Scientist: The target is elongation factor P from the Bacteroidota/Chlorobiota group: MATTSDISKGAFLRYNGELVMVTDYTHITPGKGNAIYTVKSRNVKTGKQSEIRFRSGEKIELVRVETRELQYLYQEGDSLVCMHPETFEQLPVPMVLFGESLKFLKENTIVLVKFDDNDVPVYAEPPTHVELEVTYTEPGLKGDTSTRALKPATVETGATVQVPLFVEAGERIKVNAETGEYVERVK

The starting nanobody, numbered sequentially along its chain, is: EVQLVESGGGLVKPGGSLRLSCAASGFTVSSNTMFWFRQAPGKEREFVSAIKASGDIKYADSVKGRFTISRDNAKNSLYLQMNSLRAEDTAVYYCVTLIRDDSQPRLYWGQGTLVTVSS

Predicted structure:
């Protein structure tokens, strides 16, 4: 029996018949009355964000998920065809499940896919860190002495990443696929 | 650099046999899972067979009993013996490897070799 104390970022719950993922929450303990959890959520099927409020201790329906590593083979329609690395079974993973992280995903790499109790995919992501080649960026500003100034760069997947001014086209960079942020150059 | 070079494709009559070869370089065949995939024109890529580093072997149901995957570790090569060929086996056959390095696993594909099964 799950309650509000079991809420965490990344948890999946069923609310009003819909499966949602918790993207954030706050816990307010007023001087009087019951504490309140304000939960920011993302609908799994539609991607729609919404806010749900619970009273502390309220019963909730958590959905158990299992994470599997799959090999992304190629795109077919609105899905990525992925393969289990041990059984070699192929399955489509809807592209919508990747959300914003899809723009950092390369073919032939691993993806992390979460499944519900009925073996239905409900969430997907690339590894936290991905290595990408910069295909275009402006040269740095002449006379710029700041190492913290950023410029846009286009990477091999077509995404835009803000990078330090010293980064040049043709270099490989490590990007945090969750945040979209530059981490470091890769040799 | 990882390279996979397939050979041995060609035209063969139904009921015939072919042996495909894949010369590998830049990695060790015996240490990585090796695959054969195929793609008929206008169709999706299809798993055919795999041999794991452990030696465990898997076949697609459509080829079981007719195809045999093997490797020669001394020659760093992968093979597919195809017997009792049928028209539906016509496809480009790809040698594929899964490489795990210290970052993340990645698939590498050869250029493919064409097998045509026709009267």
């Amino acid at each position: 029996m799950a309650t509000t104390s079991d809420i965490s970022k990344g948890a999946f719950l069923r609310y009003n018949g819909e499966l949602v993922m918790v993207t954030d929450y706050t816990h307010i303990t007023p001087g009087k009355g019951n504490a309140i959890y304000t939960v920011k959520s993302r609908n799994v099927k539609t991607g729609k964000q919404s806010e749900i409020r619970f009273r502390s201790g309220e019963k909730i329906e958590l959905v158990r998920v299992e994470t599997r590593e799959l090999q992304y083979l190629y795109q077919e329609g609105d899905s990525l065809v992925c393969m289990h690395p041990e059984t070699f079974e192929q399955l489509p993973v809807p592209m919508v499940l990747f959300g914003e992280s899809l723009k950092f995903l390369k073919e032939n790499t691993i993806v992390l896919v979460k499944f519900d109790d009925n073996d239905v995919p409900v969430y997907a992501e690339p590894p936290t860190h991905v290595e990408l080649e910069v295909t275009y960026t402006e040269p740095g500003l002449k006379g710029d002495t700041s190492t913290r100034a950023l410029k846009p760069a286009t990477v091999e997947t077509g995404a835009t990443v803000q990078v330090p001014l010293f980064v040049e086209a043709g270099e490989r960079i490590k990007v945090n696929a969750e945040t979209g942020e530059y981490v470091e150059r890769v040799k | 650099e990882v390279q996979l070079v397939e050979s041995g494709g060609g035209l063969v009559k139904p009921g015939g046999s072919l042996r495909l070869s894949c010369a590998a370089s830049g990695f060790t065949v015996s240490s990585n899972t090796m695959f054969w995939f195929r793609q008929a024109p206008g169709k999706e890529r299809e798993f055919v067979s795999a041999i794991k580093a452990s030696g465990d072997i898997k076949y697609a149901d459509s080829v079981k009993g007719r195809f045999t995957i093997s490797r020669d570790n001394a020659k760093n090569s992968l093979y597919l013996q195809m017997n009792s060929l049928r028209a539906e086996d016509t496809a480009v056959y790809y040698c594929v490897t899964l490489i795990r390095d210290d970052s993340q696993p990645r698939l590498y594909w050869g250029q493919g070799t064409l097998v045509t099964v026709s009267s």

Colleague: All effects on binding described here, like the structures, come from a prediction model and not from experiments.

Scientist: What does R106Y in the binder's CDR3 do?

Colleague: Predicted binding is improved, and this mutant becomes the parent sequence. The arginine lies against target N108, close to the positive charge of target K106. Tyrosine keeps the N108 contact and also reaches target T109. Removing the repulsion and covering more surface probably both help.

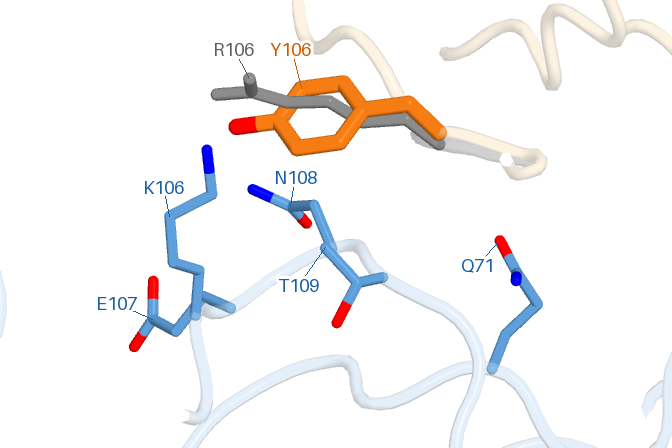
Binder mutation R106Y, with the old side chain gray, the new one orange, and target residues including K106, N108 and T109 blue. Here and below, any dashes link polar atoms that lie close in one sampled model; the text follows the consensus of the predictions, so the two can differ.

Scientist: And Q104N, in the same loop?

Colleague: Predicted binding is essentially unchanged, so the parent sequence stays. Glutamine hydrogen-bonds to the backbone of target H129, whereas the shorter asparagine rests against target P127. Binder R100 also gains a salt bridge to target E69, but the exchange brings no clear benefit.

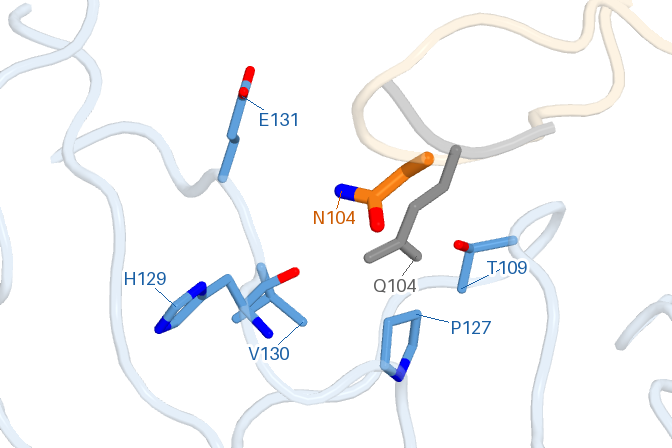
Binder mutation Q104N near target P127 and H129.

Scientist: What about K52H in CDR2?

Colleague: It is strongly disfavored by the calculation. Lysine forms a salt bridge with target E86, hydrogen-bonds to its backbone and leans on target F88. Histidine is shorter and mostly uncharged, so it probably cannot do all three. The mutant cannot be placed reliably on the target, leaving its contacts unknown.

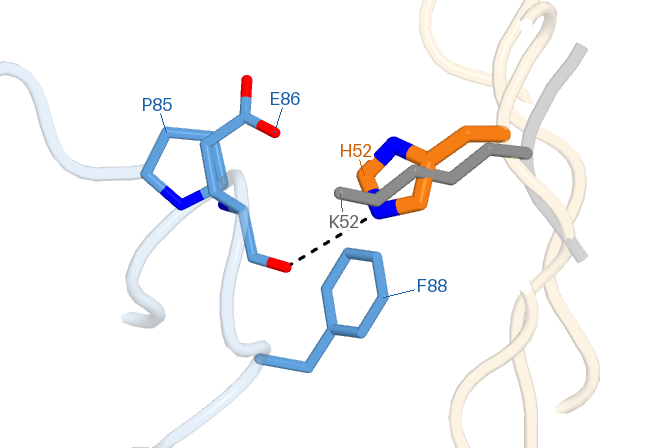
Binder mutation K52H beside target P85, E86 and F88.

Scientist: How does T33L in CDR1 fare?

Colleague: This mutant is predicted to bind worse. Threonine touches the ring of target F88. No dependable arrangement emerges with leucine, so it is only a guess that the larger side chain crowds that ring.

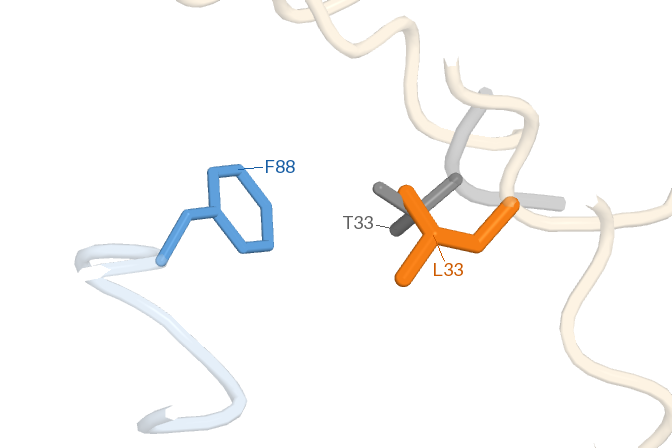
Binder mutation T33L next to target F88.

Scientist: Back in CDR3, what happens with P105F?

Colleague: Predicted binding is sharply reduced. Proline sits against target I110 and restricts the loop's backbone. Phenylalanine removes that restraint and adds a bulky ring. Either could disturb the fit, but the modelled complex is too uncertain to say.

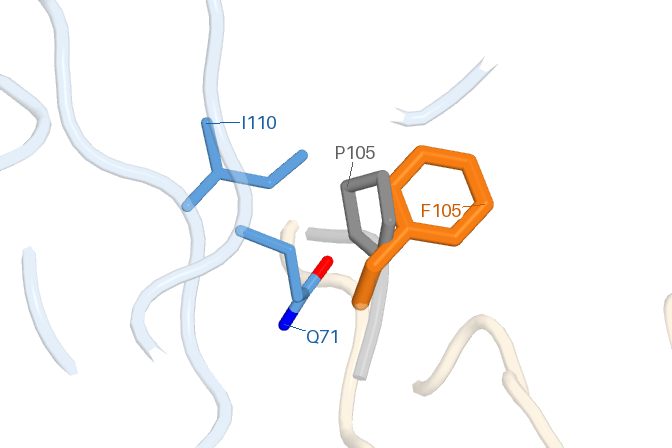
Binder mutation P105F with target Q71 and I110.

Scientist: Suppose R100K and Q104L are made together in CDR3?

Colleague: The pair is predicted to boost binding, and both mutations join Y106 in the parent sequence. At binder position 104, leucine gives up the hydrogen bond to the backbone of target H129 for a nonpolar contact with target P127. At position 100, neither arginine nor lysine holds a consistent contact here. This comparison alone cannot divide the credit.

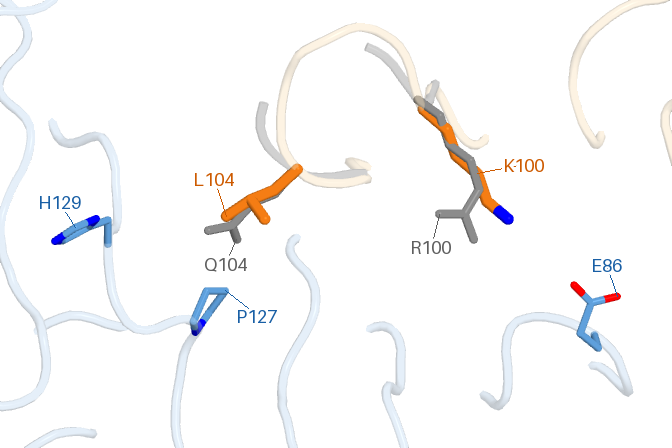
Binder mutations R100K and Q104L with target E86, P127 and H129.

Scientist: What does K58H do in CDR2?

Colleague: Predicted binding stays about level, and K58 is retained. Lysine lies against target F88 and hydrogen-bonds to the backbone of target T87. Histidine keeps only the F88 contact, suggesting that the bond is dispensable or that contact between the rings compensates.

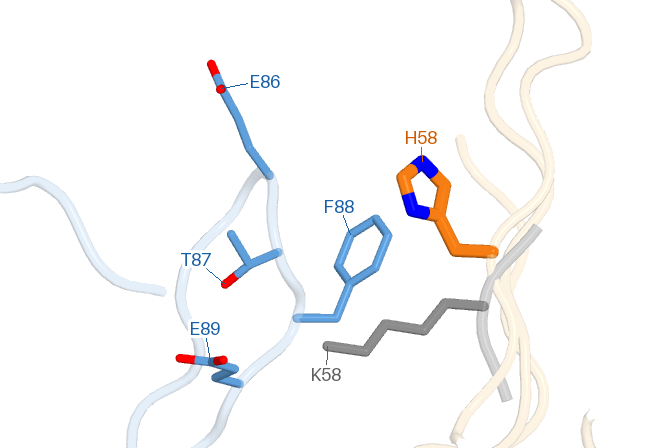
Binder mutation K58H near target T87 and F88.

Scientist: And L104N, now that the binder carries K100?

Colleague: The model finds little difference in binding, so L104 remains. Asparagine still touches target P127 and adds a hydrogen bond to the backbone of target H129. This position seems to accept polar and nonpolar side chains alike. The two N104 mutants differ only at position 100, which indirectly points to R100K as a source of the earlier gain.

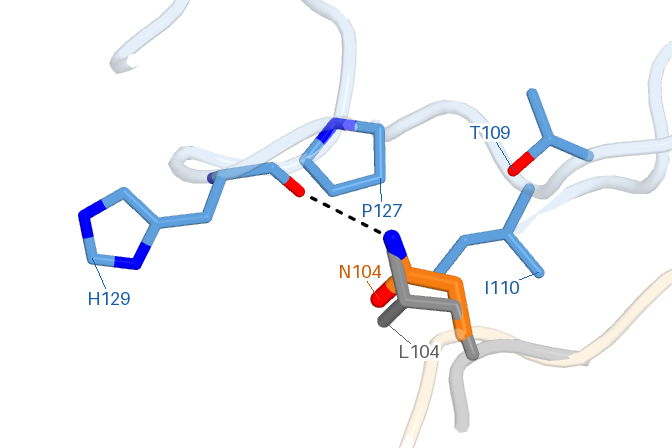
Binder mutation L104N beside target P127 and H129.

Scientist: What comes of P105G?

Colleague: It is predicted to diminish binding. Proline's contact with target I110 gives way to a hydrogen bond between the two backbones. Elsewhere, binder F37 gains contact with target M83, while binder R45 loses a backbone hydrogen bond to target Y74. With both glycine and phenylalanine disfavored, proline's compact, rigid ring appears to matter.

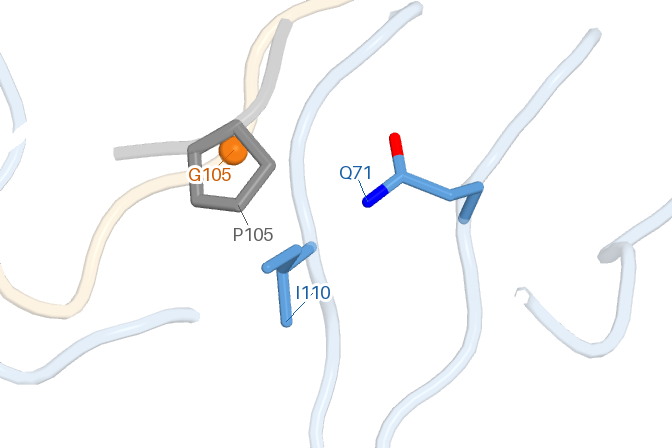
Binder mutation P105G with target Q71 and I110.

Scientist: How about T33S in CDR1?

Colleague: That mutant is less likely to bind, by the model. Serine retains the hydroxyl but lacks threonine's methyl group, and it no longer stays in contact with target F88. Taken with the leucine result, this suggests a narrow size requirement that threonine meets.

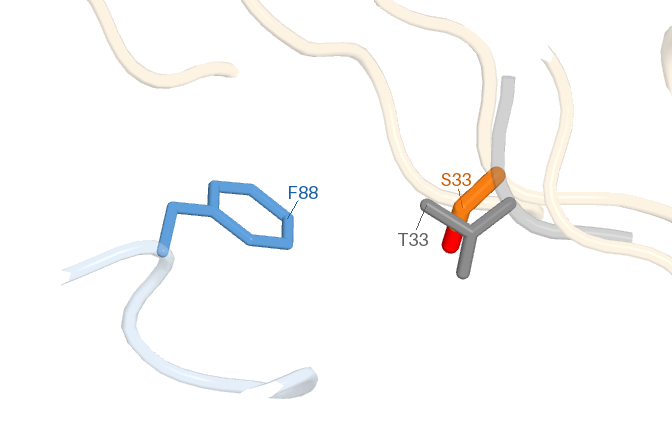
Binder mutation T33S next to target F88.

Scientist: And K58M in CDR2?

Colleague: Predicted binding is reduced. Methionine preserves the contact with target F88 but cannot donate a hydrogen bond to the backbone of target T87. Histidine loses that bond too without a clear penalty, so the contacts do not explain the difference. Perhaps this position, near a target loop containing acidic residues, prefers a polar side chain.

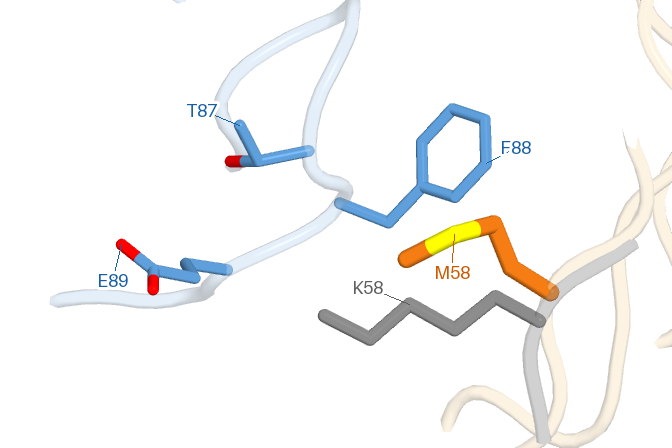
Binder mutation K58M near target T87, F88 and E89.

Scientist: What is the effect of L107F in CDR3?

Colleague: The mutant is predicted to bind far worse. Leucine fits against target Q71 and N108, and its backbone hydrogen-bonds to that of N108. Phenylalanine yields no trustworthy placement of the binder. Its ring may be too large to let the backbones meet.

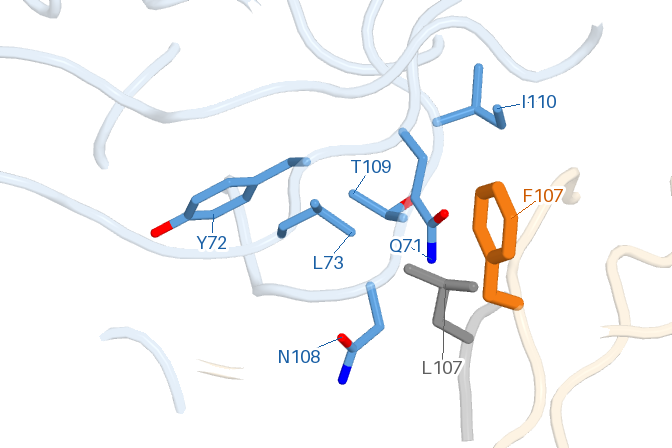
Binder mutation L107F among target Q71, L73 and N108.

Scientist: What about F35L in CDR1?

Colleague: It is favored by the calculation and enters the parent sequence. Leucine touches target M83 and F88, just as phenylalanine does, but the surrounding framework contacts shift. Binder F37 now reaches target M83. Binder R45 exchanges its backbone hydrogen bond with target Y74 for one to the backbone of target L73, and gains a salt bridge to target E107. Binder E44 also leaves the similarly charged target E76. The smaller side chain may let the whole face settle more comfortably.

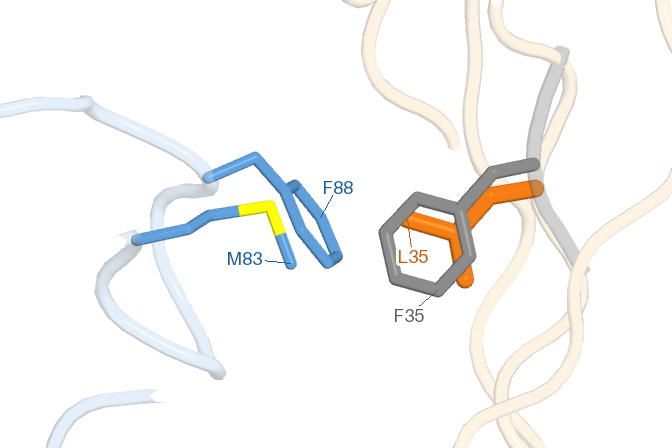
Binder mutation F35L with target M83 and F88.

Scientist: How do K100M and Y106H behave together in CDR3?

Colleague: They are predicted to diminish binding, and neither is kept. In the current parent sequence, K100 forms a salt bridge with target E86, whereas methionine finds no lasting partner. Histidine keeps tyrosine's contacts with target N108 and T109. Meanwhile, binder D102 comes near the like charge of target E131, and binder R45 loses its bond to the backbone of target L73. Poorer charge pairing is a plausible cause, but neither mutation can be blamed alone.

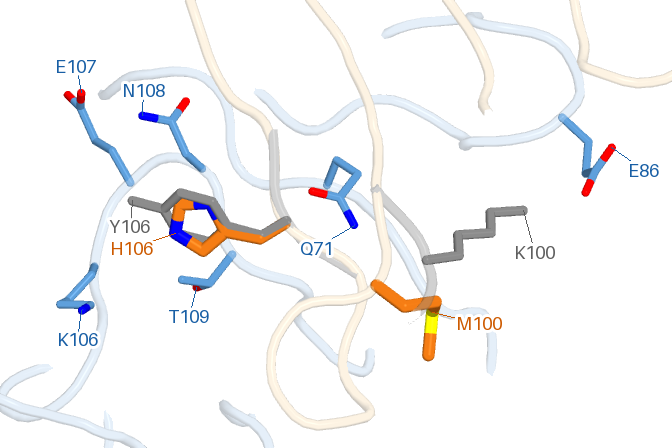
Binder mutations K100M and Y106H with target E86, N108 and T109.

Scientist: And L107I?

Colleague: The calculation disfavors it, so L107 stays. Isoleucine keeps the contacts with target Q71 and N108, including the backbone hydrogen bond. However, binder R45 loses its links to target L73 and E107 and bonds to target Y74 again, while binder E44 moves from Y74 back toward target E76. Branching closer to the backbone may alter how the binder sits. Along with the phenylalanine result, this suggests that leucine's particular shape matters.

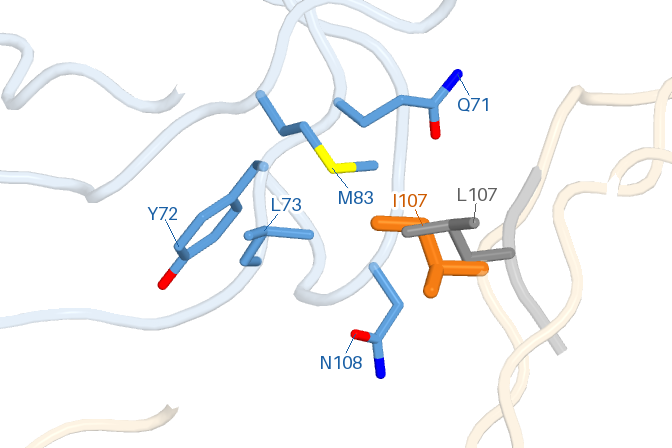
Binder mutation L107I among target Q71, L73 and N108.

Scientist: Which sequence comes out best overall?

Colleague: The one carrying F35L, R100K, Q104L and R106Y: EVQLVESGGGLVKPGGSLRLSCAASGFTVSSNTMLWFRQAPGKEREFVSAIKASGDIKYADSVKGRFTISRDNAKNSLYLQMNSLRAEDTAVYYCVTLIKDDSLPYLYWGQGTLVTVSS

It is predicted to bind far better than the starting nanobody, with moderate confidence in the modelled interface.

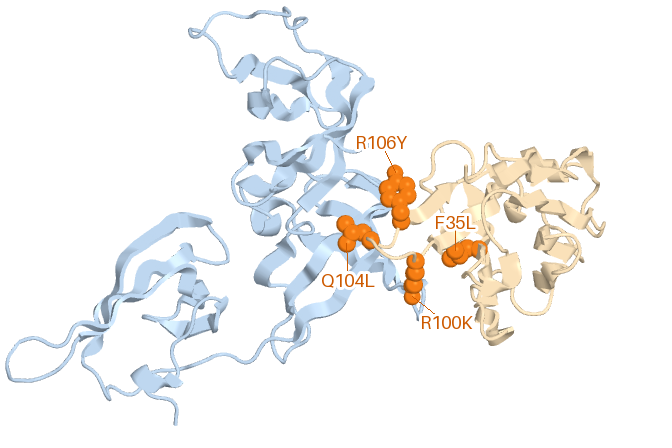
The whole final complex, with the target pale blue, the binder pale orange, and the side chains that differ from the start as orange spheres.

Scientist: So what does this target want from a binder?

Colleague: The predictions favor a close fit around target F88, supplied by binder T33, L35, F47, A50, K52 and K58, with L35 and F37 also covering target M83. Threonine suits position 33, leucine does better than phenylalanine at 35, and lysine or histidine serves at 58. They also favor positive charges facing the target's acidic residues: binder K52 and K100 at target E86, and binder R45 at target E107.

Along target N108 to I110, the preferred CDR3 has a rigid proline at 105, tyrosine in place of arginine at 106, and leucine at 107, whose backbone pairs with N108. Binder position 104 is more permissive.

The predictions argue against bulky rings at binder positions 105 and 107, glycine at 105, isoleucine at 107, histidine at 52, methionine at 58, and either leucine or serine at 33. They also suggest keeping like charges away from target K106 and E76, and checking the whole interface after each mutation, since a residue can keep its own contacts while those elsewhere change.